A protein surface rich in glycine and alanine offers a partner few side chains to grip, so recognition has to draw on exposed backbone and on whatever nonpolar and charged groups lie nearby. That was the problem posed by this site on a bacterial transferase of the hexapeptide family. All structures and binding outcomes described here were computed, and none was tested by experiment.

The target sequence was: MIIGNNCTIKCGVQLWDGIELEDNVFIGANVTFTNDMYPRSHNTNWVLQKTLVCKGASIGAGSTLLPGLTIGENAMIGAGSMVTKNIPAGEVWVGNPAHFVKKVGDV

The starting design, a helical minibinder of 83 residues, was: SREELIERLIEDLAETGGNEEMAEADMLANAYNYGFLPSEKELERYWRKFAKENGYSEKEAREILKKHIEAHRRAVEVLRKNQ

Predicted structure:
């Protein structure tokens, strides 16, 4: 597990070995990083799926992320979102499932 | 209930610490998740109650409210454009 500089991690967040947070990341309260711990019946080669939260990204409180996602640089995820896809850098995604709504900085 | 959802949004907004872009994202998330966005008056009323109960100074509470209101106006515009 690697955590960059100047990260803020609110209460109720559990970080697993496969989670990497770069610098200046914000993780809201009770964000859930899910992990595929269930072994497949026909596959004994389990691979820890890595989650990367890139520098400057923010994840709103109560959001849930599927395993193995990358949250792009400076991306923002609104509170209570269900994140099922990689999030491109500089984009704001919200909802269940989360979807693109605007670029960071747009009016 | 509507009241409970607004209270939860206020808690989420407090966590942003007055960051307008994150507050805007939380406003948009509320709208898409629950089908409504509180009015500016509702936001002010619930925020003032939350801030008093949680020990914010009047100056701090007003400064953060201004950020929340600006975020709300931006979120309304995004929702309008996405129609």
């Amino acid at each position: 597990m690697i955590i960059g500089n100047n990260c803020t991690i609110k209460c109720g967040v559990q970080l697993w070995d496969g989670i990497e947070l770069e610098d200046n990341v914000f993780i809201g309260a009770n964000v859930t990083f899910t992990n595929d711990m269930y072994p497949r019946s026909h596959n004994t080669n389990w691979v820890l799926q890595k989650t990367l939260v890139c520098k400057g990204a923010s994840i709103g409180a109560g959001s849930t992320l599927l395993p193995g996602l990358t949250i792009g640089e400076n991306a923002m995820i609104g509170a209570g979102s269900m994140v099922t896809k990689n999030i491109p850098a500089g984009e704001v995604w919200v909802g269940n499932p989360a979807h693109f709504v605007k670029k960071v900085g747009d009016v | 209930s509507r009241e409970e959802l607004i209270e939860r949004l206020i808690e989420d907004l407090a966590e942003t610490g007055g960051n307008e872009e994150m507050a805007e994202a939380d406003m948009l998330a509320n709208a898409y998740n629950y089908g409504f966005l509180p009015s500016e008056k509702e936001l002010e009323r619930y925020w003032r109650k939350f801030a008093k109960e949680n020990g914010y100074s009047e100056k701090e509470a007003r400064e953060i409210l201004k950020k929340h209101i600006e975020a709300h106006r931006r979120a309304v515009e995004v929702l309008r454009k996405n129609q």

From the binder's first helix, D12 rested on target A79, while E15 lay against target K10 and F26 and hydrogen-bonded to the backbone of target A29. The second helix set E21 against target M76, and L28, A29 and Y32 around target V94. It also supplied backbone-directed hydrogen bonds from E21, D26 and N33, and a salt bridge from E24 to target K102. In the fourth helix, R74 sat near that same lysine, and K81 bonded to the backbone of target V107. A script chose the swaps, applying each set to the incumbent, the best design so far.

In trial 1, D12→L/E21→R was predicted to make the binder less potent than the starting design. Leucine kept the contact with target A79. Arginine still lay against target M76, but it lost the hydrogen bond to target G105 and brought a positive charge near target K102. Repulsion was a plausible cost, although neither swap was tested alone. The starting design remained the incumbent.

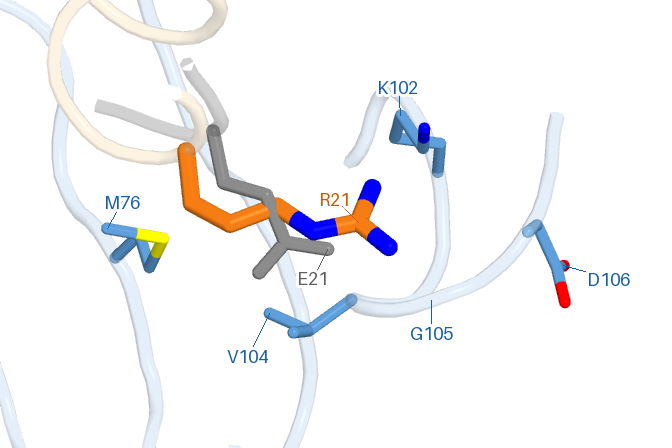
E21→R beside target M76, K102 and G105, with the old side chain in gray, the new one in orange and target residues in blue. Throughout, dashed lines are the polar contacts of just the one model drawn; only those that persist from model to model count as bonds in the text.

Predicted affinity for E15→Q/A29→R, in trial 2, was severely compromised. No reliable bound arrangement emerged, and the pair was dropped. Binder A29 had fitted against target G78 and V94, where a long, charged arginine probably lacked room. Removing the negative charge beside target K10 may also have mattered.

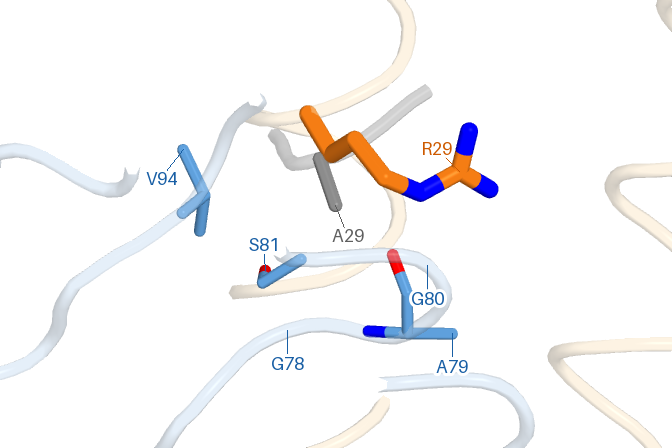
A29→R with target G78, A79, G80, S81 and V94.

Trial 3, R62→E/E77→I, was likely an improvement in modelled binding, and it became the incumbent. Both positions lay in the fourth helix, and neither made steady contact with the target before or after, so the contacts did not explain the gain.

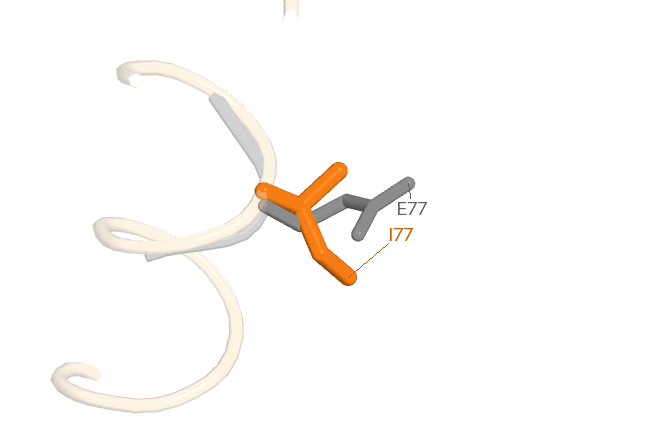
E77→I, with no target residue near enough to be drawn.

Carrying E15→A/E21→L, the modelled complex of trial 4 appeared far less stable than the incumbent's. Alanine only grazed target K10 and F26 and gave up the bond to target A29. Leucine preserved the contact with target M76 but not the bond to target G105. Nonpolar side chains apparently could not stand in for both glutamates at once, and the swaps were discarded.

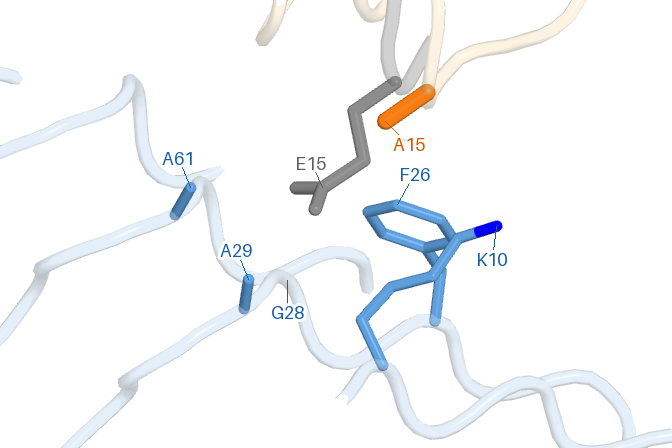
E15→A with target K10, F26, G28 and A29.

With E4→R/E60→R, the binder of trial 5 was essentially unchanged in predicted binding. These charge reversals, in the first and fourth helices, involved no steady target contact, which probably accounted for their small effect. The incumbent stayed.

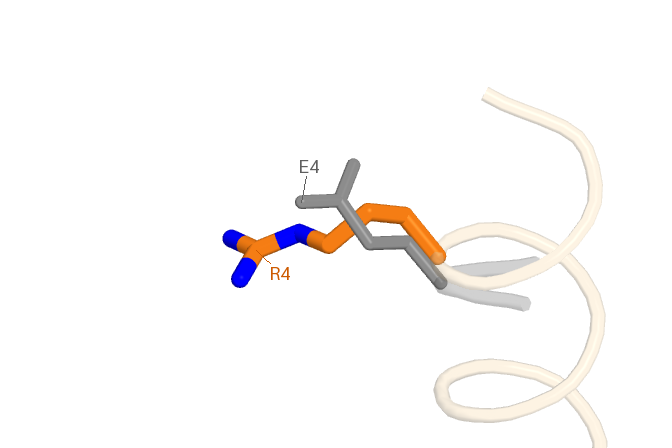
E4→R, with no target residue within drawing distance.

For computed binding, D12→T/E21→M/M22→N/L28→Y in trial 6 was very harmful. The variant could not be placed on the target with confidence and was set aside. Binder D12, E21 and L28 had touched target A79, M76 and V94 respectively, while M22 had skimmed the surface around target S58 and M76. With so much altered together, no single swap could be blamed.

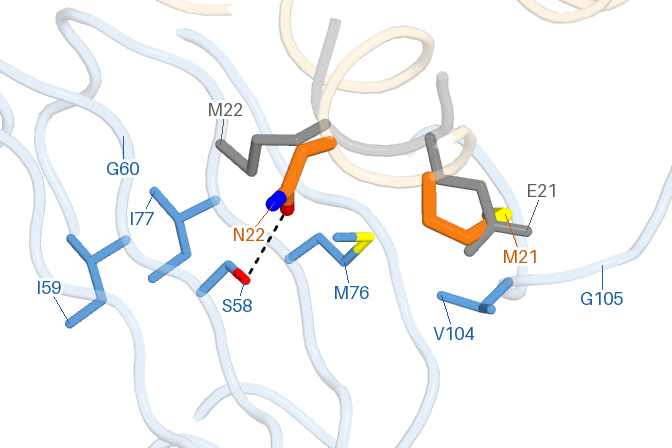
M22→N and E21→M near target S58, G60, M76 and G105.

In trial 7, A25→V/A29→Y was predicted to leave the binder far less potent than the incumbent. Both alanines had faced target G78 and V94 from the second helix, and after their enlargement no convincing complex formed. Bulkier side chains probably held the helix away from a surface it needed to approach closely. Neither was kept.

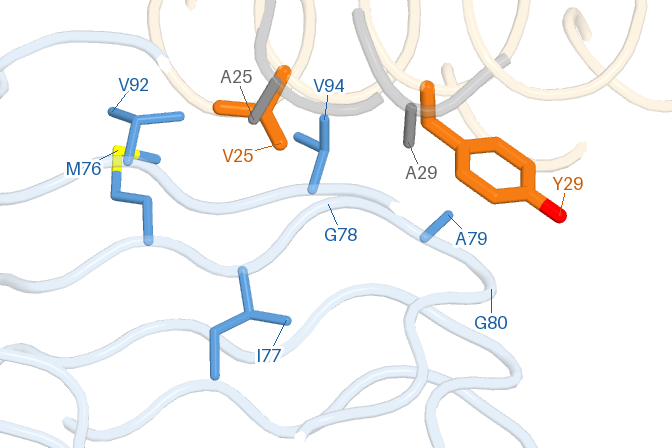
A29→Y and A25→V opposite target M76, G78, V92 and V94.

Expected affinity for D12→E/E15→Y/E21→L/M22→T, in trial 8, fell sharply. The swaps removed both glutamates that had bonded to the backbone at target A29 and G105, which may have contributed. The bound geometry was too uncertain to reveal any new contacts, and the incumbent stood.

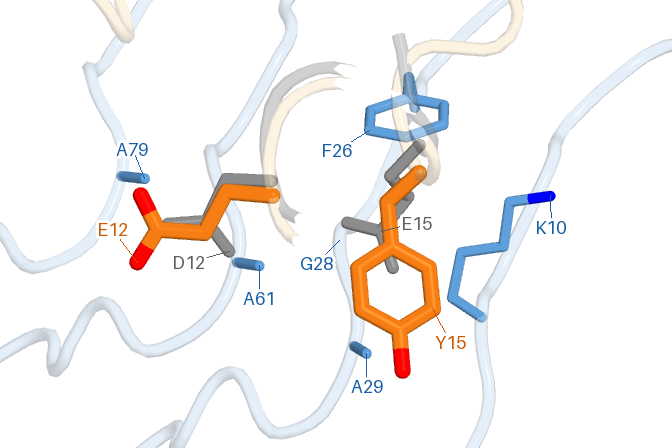
E15→Y and D12→E with target K10, F26, A29 and A79.

Trial 9, E15→Y/D26→E, was likely a major setback for predicted binding and was not retained. Tyrosine lay against target K10 and F26 but made no bond to target A29, whereas the lengthened acid at binder position 26 kept both its bond and its packing at target A79. Elsewhere, the binder gained some contacts and lost others. Suspicion fell mainly on the loss of E15, since an aromatic ring could replace its bulk but not its charge, though the trial did not isolate it.

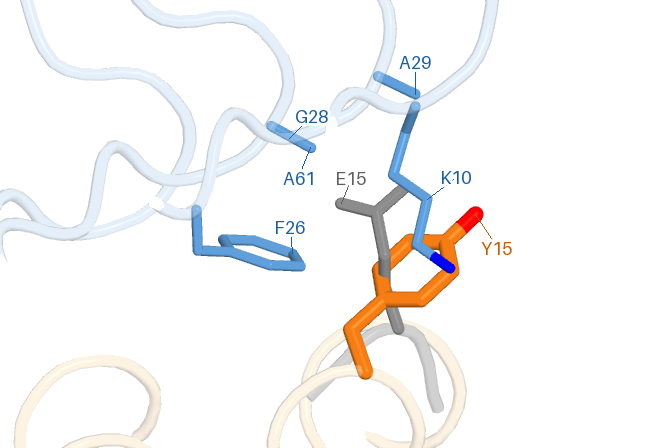
E15→Y among target K10, F26, G28, A29 and A61.

Carrying E4→R/E21→D, the computed complex of trial 10 appeared more stable than the incumbent's, and both swaps were carried forward. The shorter aspartate stayed against target M76 while giving up the bond to target G105, and binder M22 now settled on target M76 too. That hydrogen bond was evidently dispensable. Because R4 made no steady contact and had been part of a neutral pair in trial 5, aspartate was the likelier contributor, perhaps by allowing its neighbour to pack more closely.

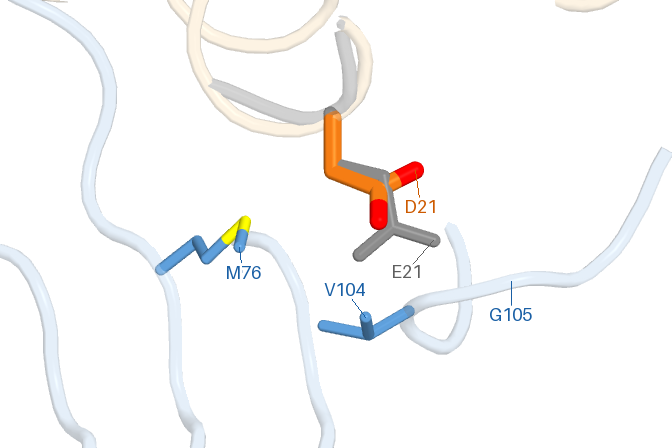
E21→D beside target M76, V104 and G105.

With D26→A/Y32→L, the binder of trial 11 was greatly impaired in predicted binding. It found no dependable position on the target and was rejected. Alanine lacked the carboxylate suited to the backbone of target A79, and leucine lacked the broad ring that had covered target V94, H99 and V101. Either loss could have unsettled the second helix.

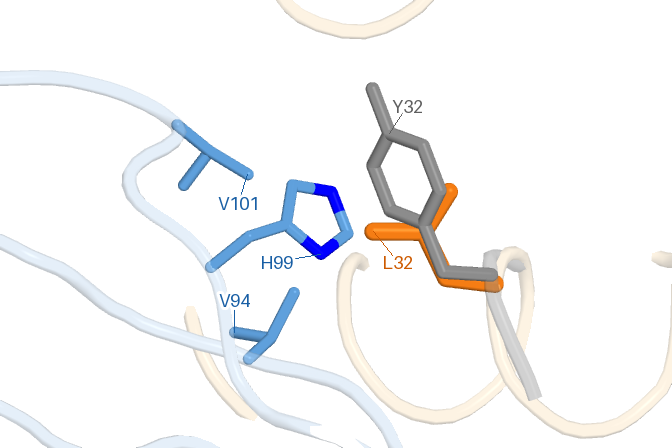
Y32→L with target V94, H99 and V101.

For modelled binding, D12→R/A25→I in trial 12 was highly damaging. No trustworthy complex was obtained, and the incumbent remained. Arginine introduced length and opposite charge where aspartate had met target A79, while isoleucine put a branched group where a methyl had just reached target G78, V92 and V94. Crowding at either place was a reasonable inference.

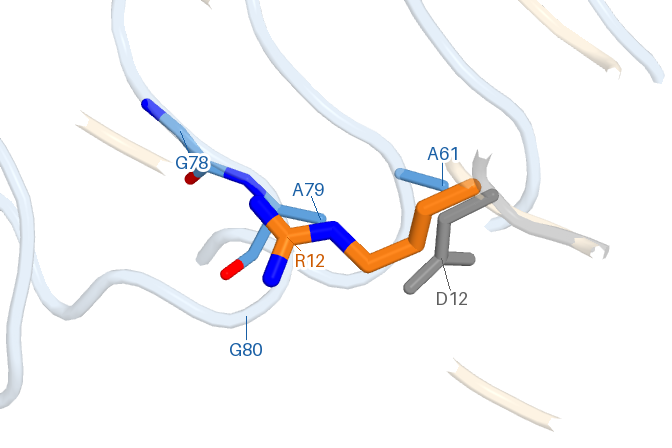
D12→R, with the variant laid onto the earlier design's pose, near target A61, G78, A79 and G80.

In trial 13, D21→E/D26→E/Y32→E/V78→T was predicted to leave the binder about as potent as the incumbent, which was kept. Binder E21 regained the bond to target G105, E26 maintained the one to target A79, E32 lay along target V94, G95 and H99, and T78 met target K102. Against this, binder D12 left target A79, and E15 and N33 lost their bonds to target A29 and G80. Gains may have offset losses. In this combination, at least, position 32 did not require an aromatic ring.

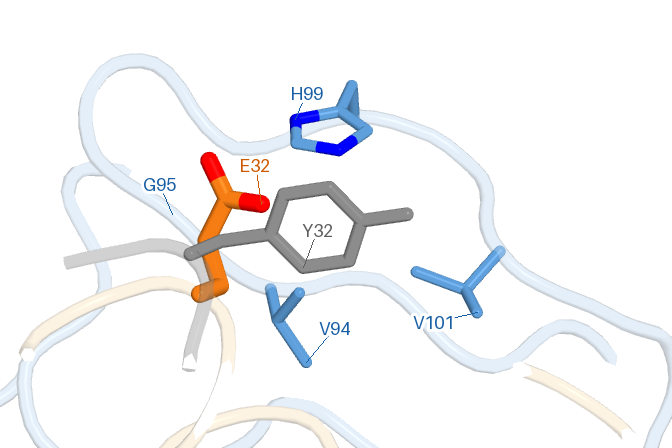
Y32→E with target V94, G95, H99 and V101.

Predicted affinity for M27→L/N30→F/E70→A/R74→S, in trial 14, was improved, and all four swaps entered the incumbent. Binder positions 27, 30 and 70 had no steady target contact in either form. Serine at 74 removed a positive charge from beside target K102, while binder M22 gained contact with target F26, and binder I77 with target V107. Relief of repulsion was an attractive explanation, but the credit belonged to the set.

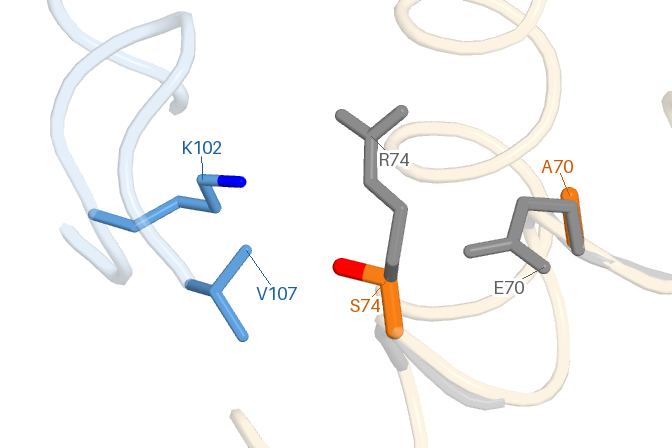
R74→S and E70→A with target K102 and V107.

Trial 15, V78→M/K81→I, was likely a large setback in computed binding. Methionine reached target K102, which valine had only brushed, but isoleucine lost the bond to target V107 and made no steady contact in its place. Binder M22 also parted from target F26. The added packing seemingly could not make up for a lost polar anchor, and the pair was dropped.

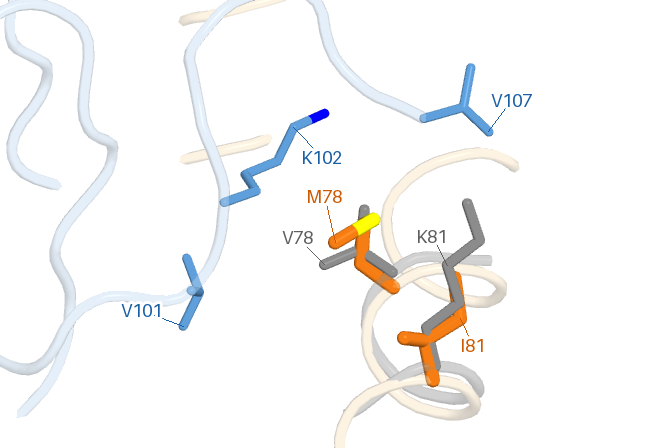
V78→M and K81→I near target V101, K102 and V107.

Carrying A25→V/A70→E, the predicted complex of trial 16 appeared far less stable than the incumbent's, and neither swap was adopted. Valine pressed against target M76 and V92, yet binder D12 and D26 lost their packing on target A79, and N33 its bond to target G80. Position 70 remained without steady contact. The valine may have wedged the second helix out of place, although an effect of the restored glutamate could not be excluded.

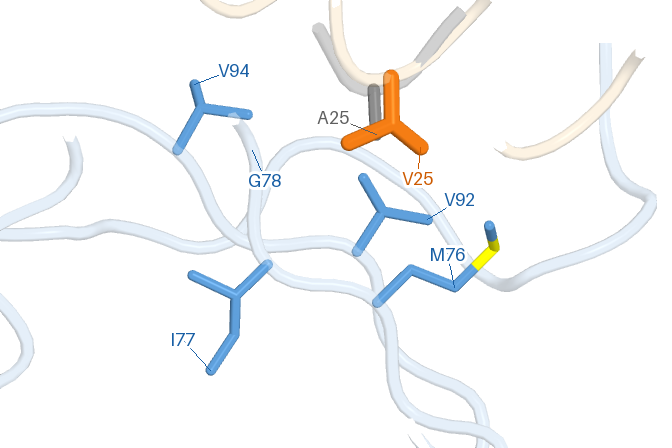
A25→V among target M76, I77, G78, V92 and V94.

The best design was therefore that of trial 14, which carried E4→R/E21→D/M27→L/N30→F/R62→E/E70→A/R74→S/E77→I. It was predicted to bind far better than the start, through a confidently modelled interface.

Its sequence was: SRERLIERLIEDLAETGGNEDMAEADLLAFAYNYGFLPSEKELERYWRKFAKENGYSEKEAEEILKKHIAAHRSAVIVLRKNQ

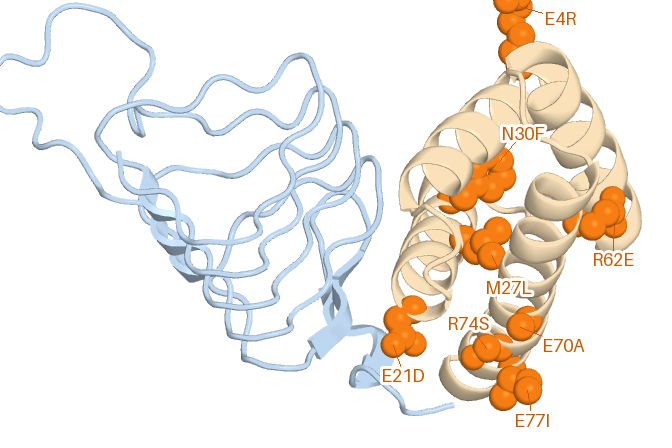
The whole final complex, with the target in pale blue, the binder in pale orange and side chains that differ from the start as orange spheres.

Taken together, the predictions favored a helix lying close against target G78 and V94, with alanine at binder positions 25 and 29. Every variant that enlarged either fared far worse, though always alongside another swap. Around this centre they favored polar side chains able to bond to exposed backbone: binder E15 at target A29, an acid at position 26 at target A79, N33 at target G80 and K81 at target V107. Binder N82 added a bond to target V101.

For packing, the favored design placed D12 on target A79, D21 on target M76, M22 across target F26, S58 and M76, Y32 over target V94, H99 and V101, and I77 on target V107. Near target K102, the predictions favored keeping the salt bridge from binder E24 and avoiding arginine at positions 21 and 74. Above all, they weighed against exchanging the polar anchors for hydrophobic groups, and against adding bulk where a methyl group already reached the target.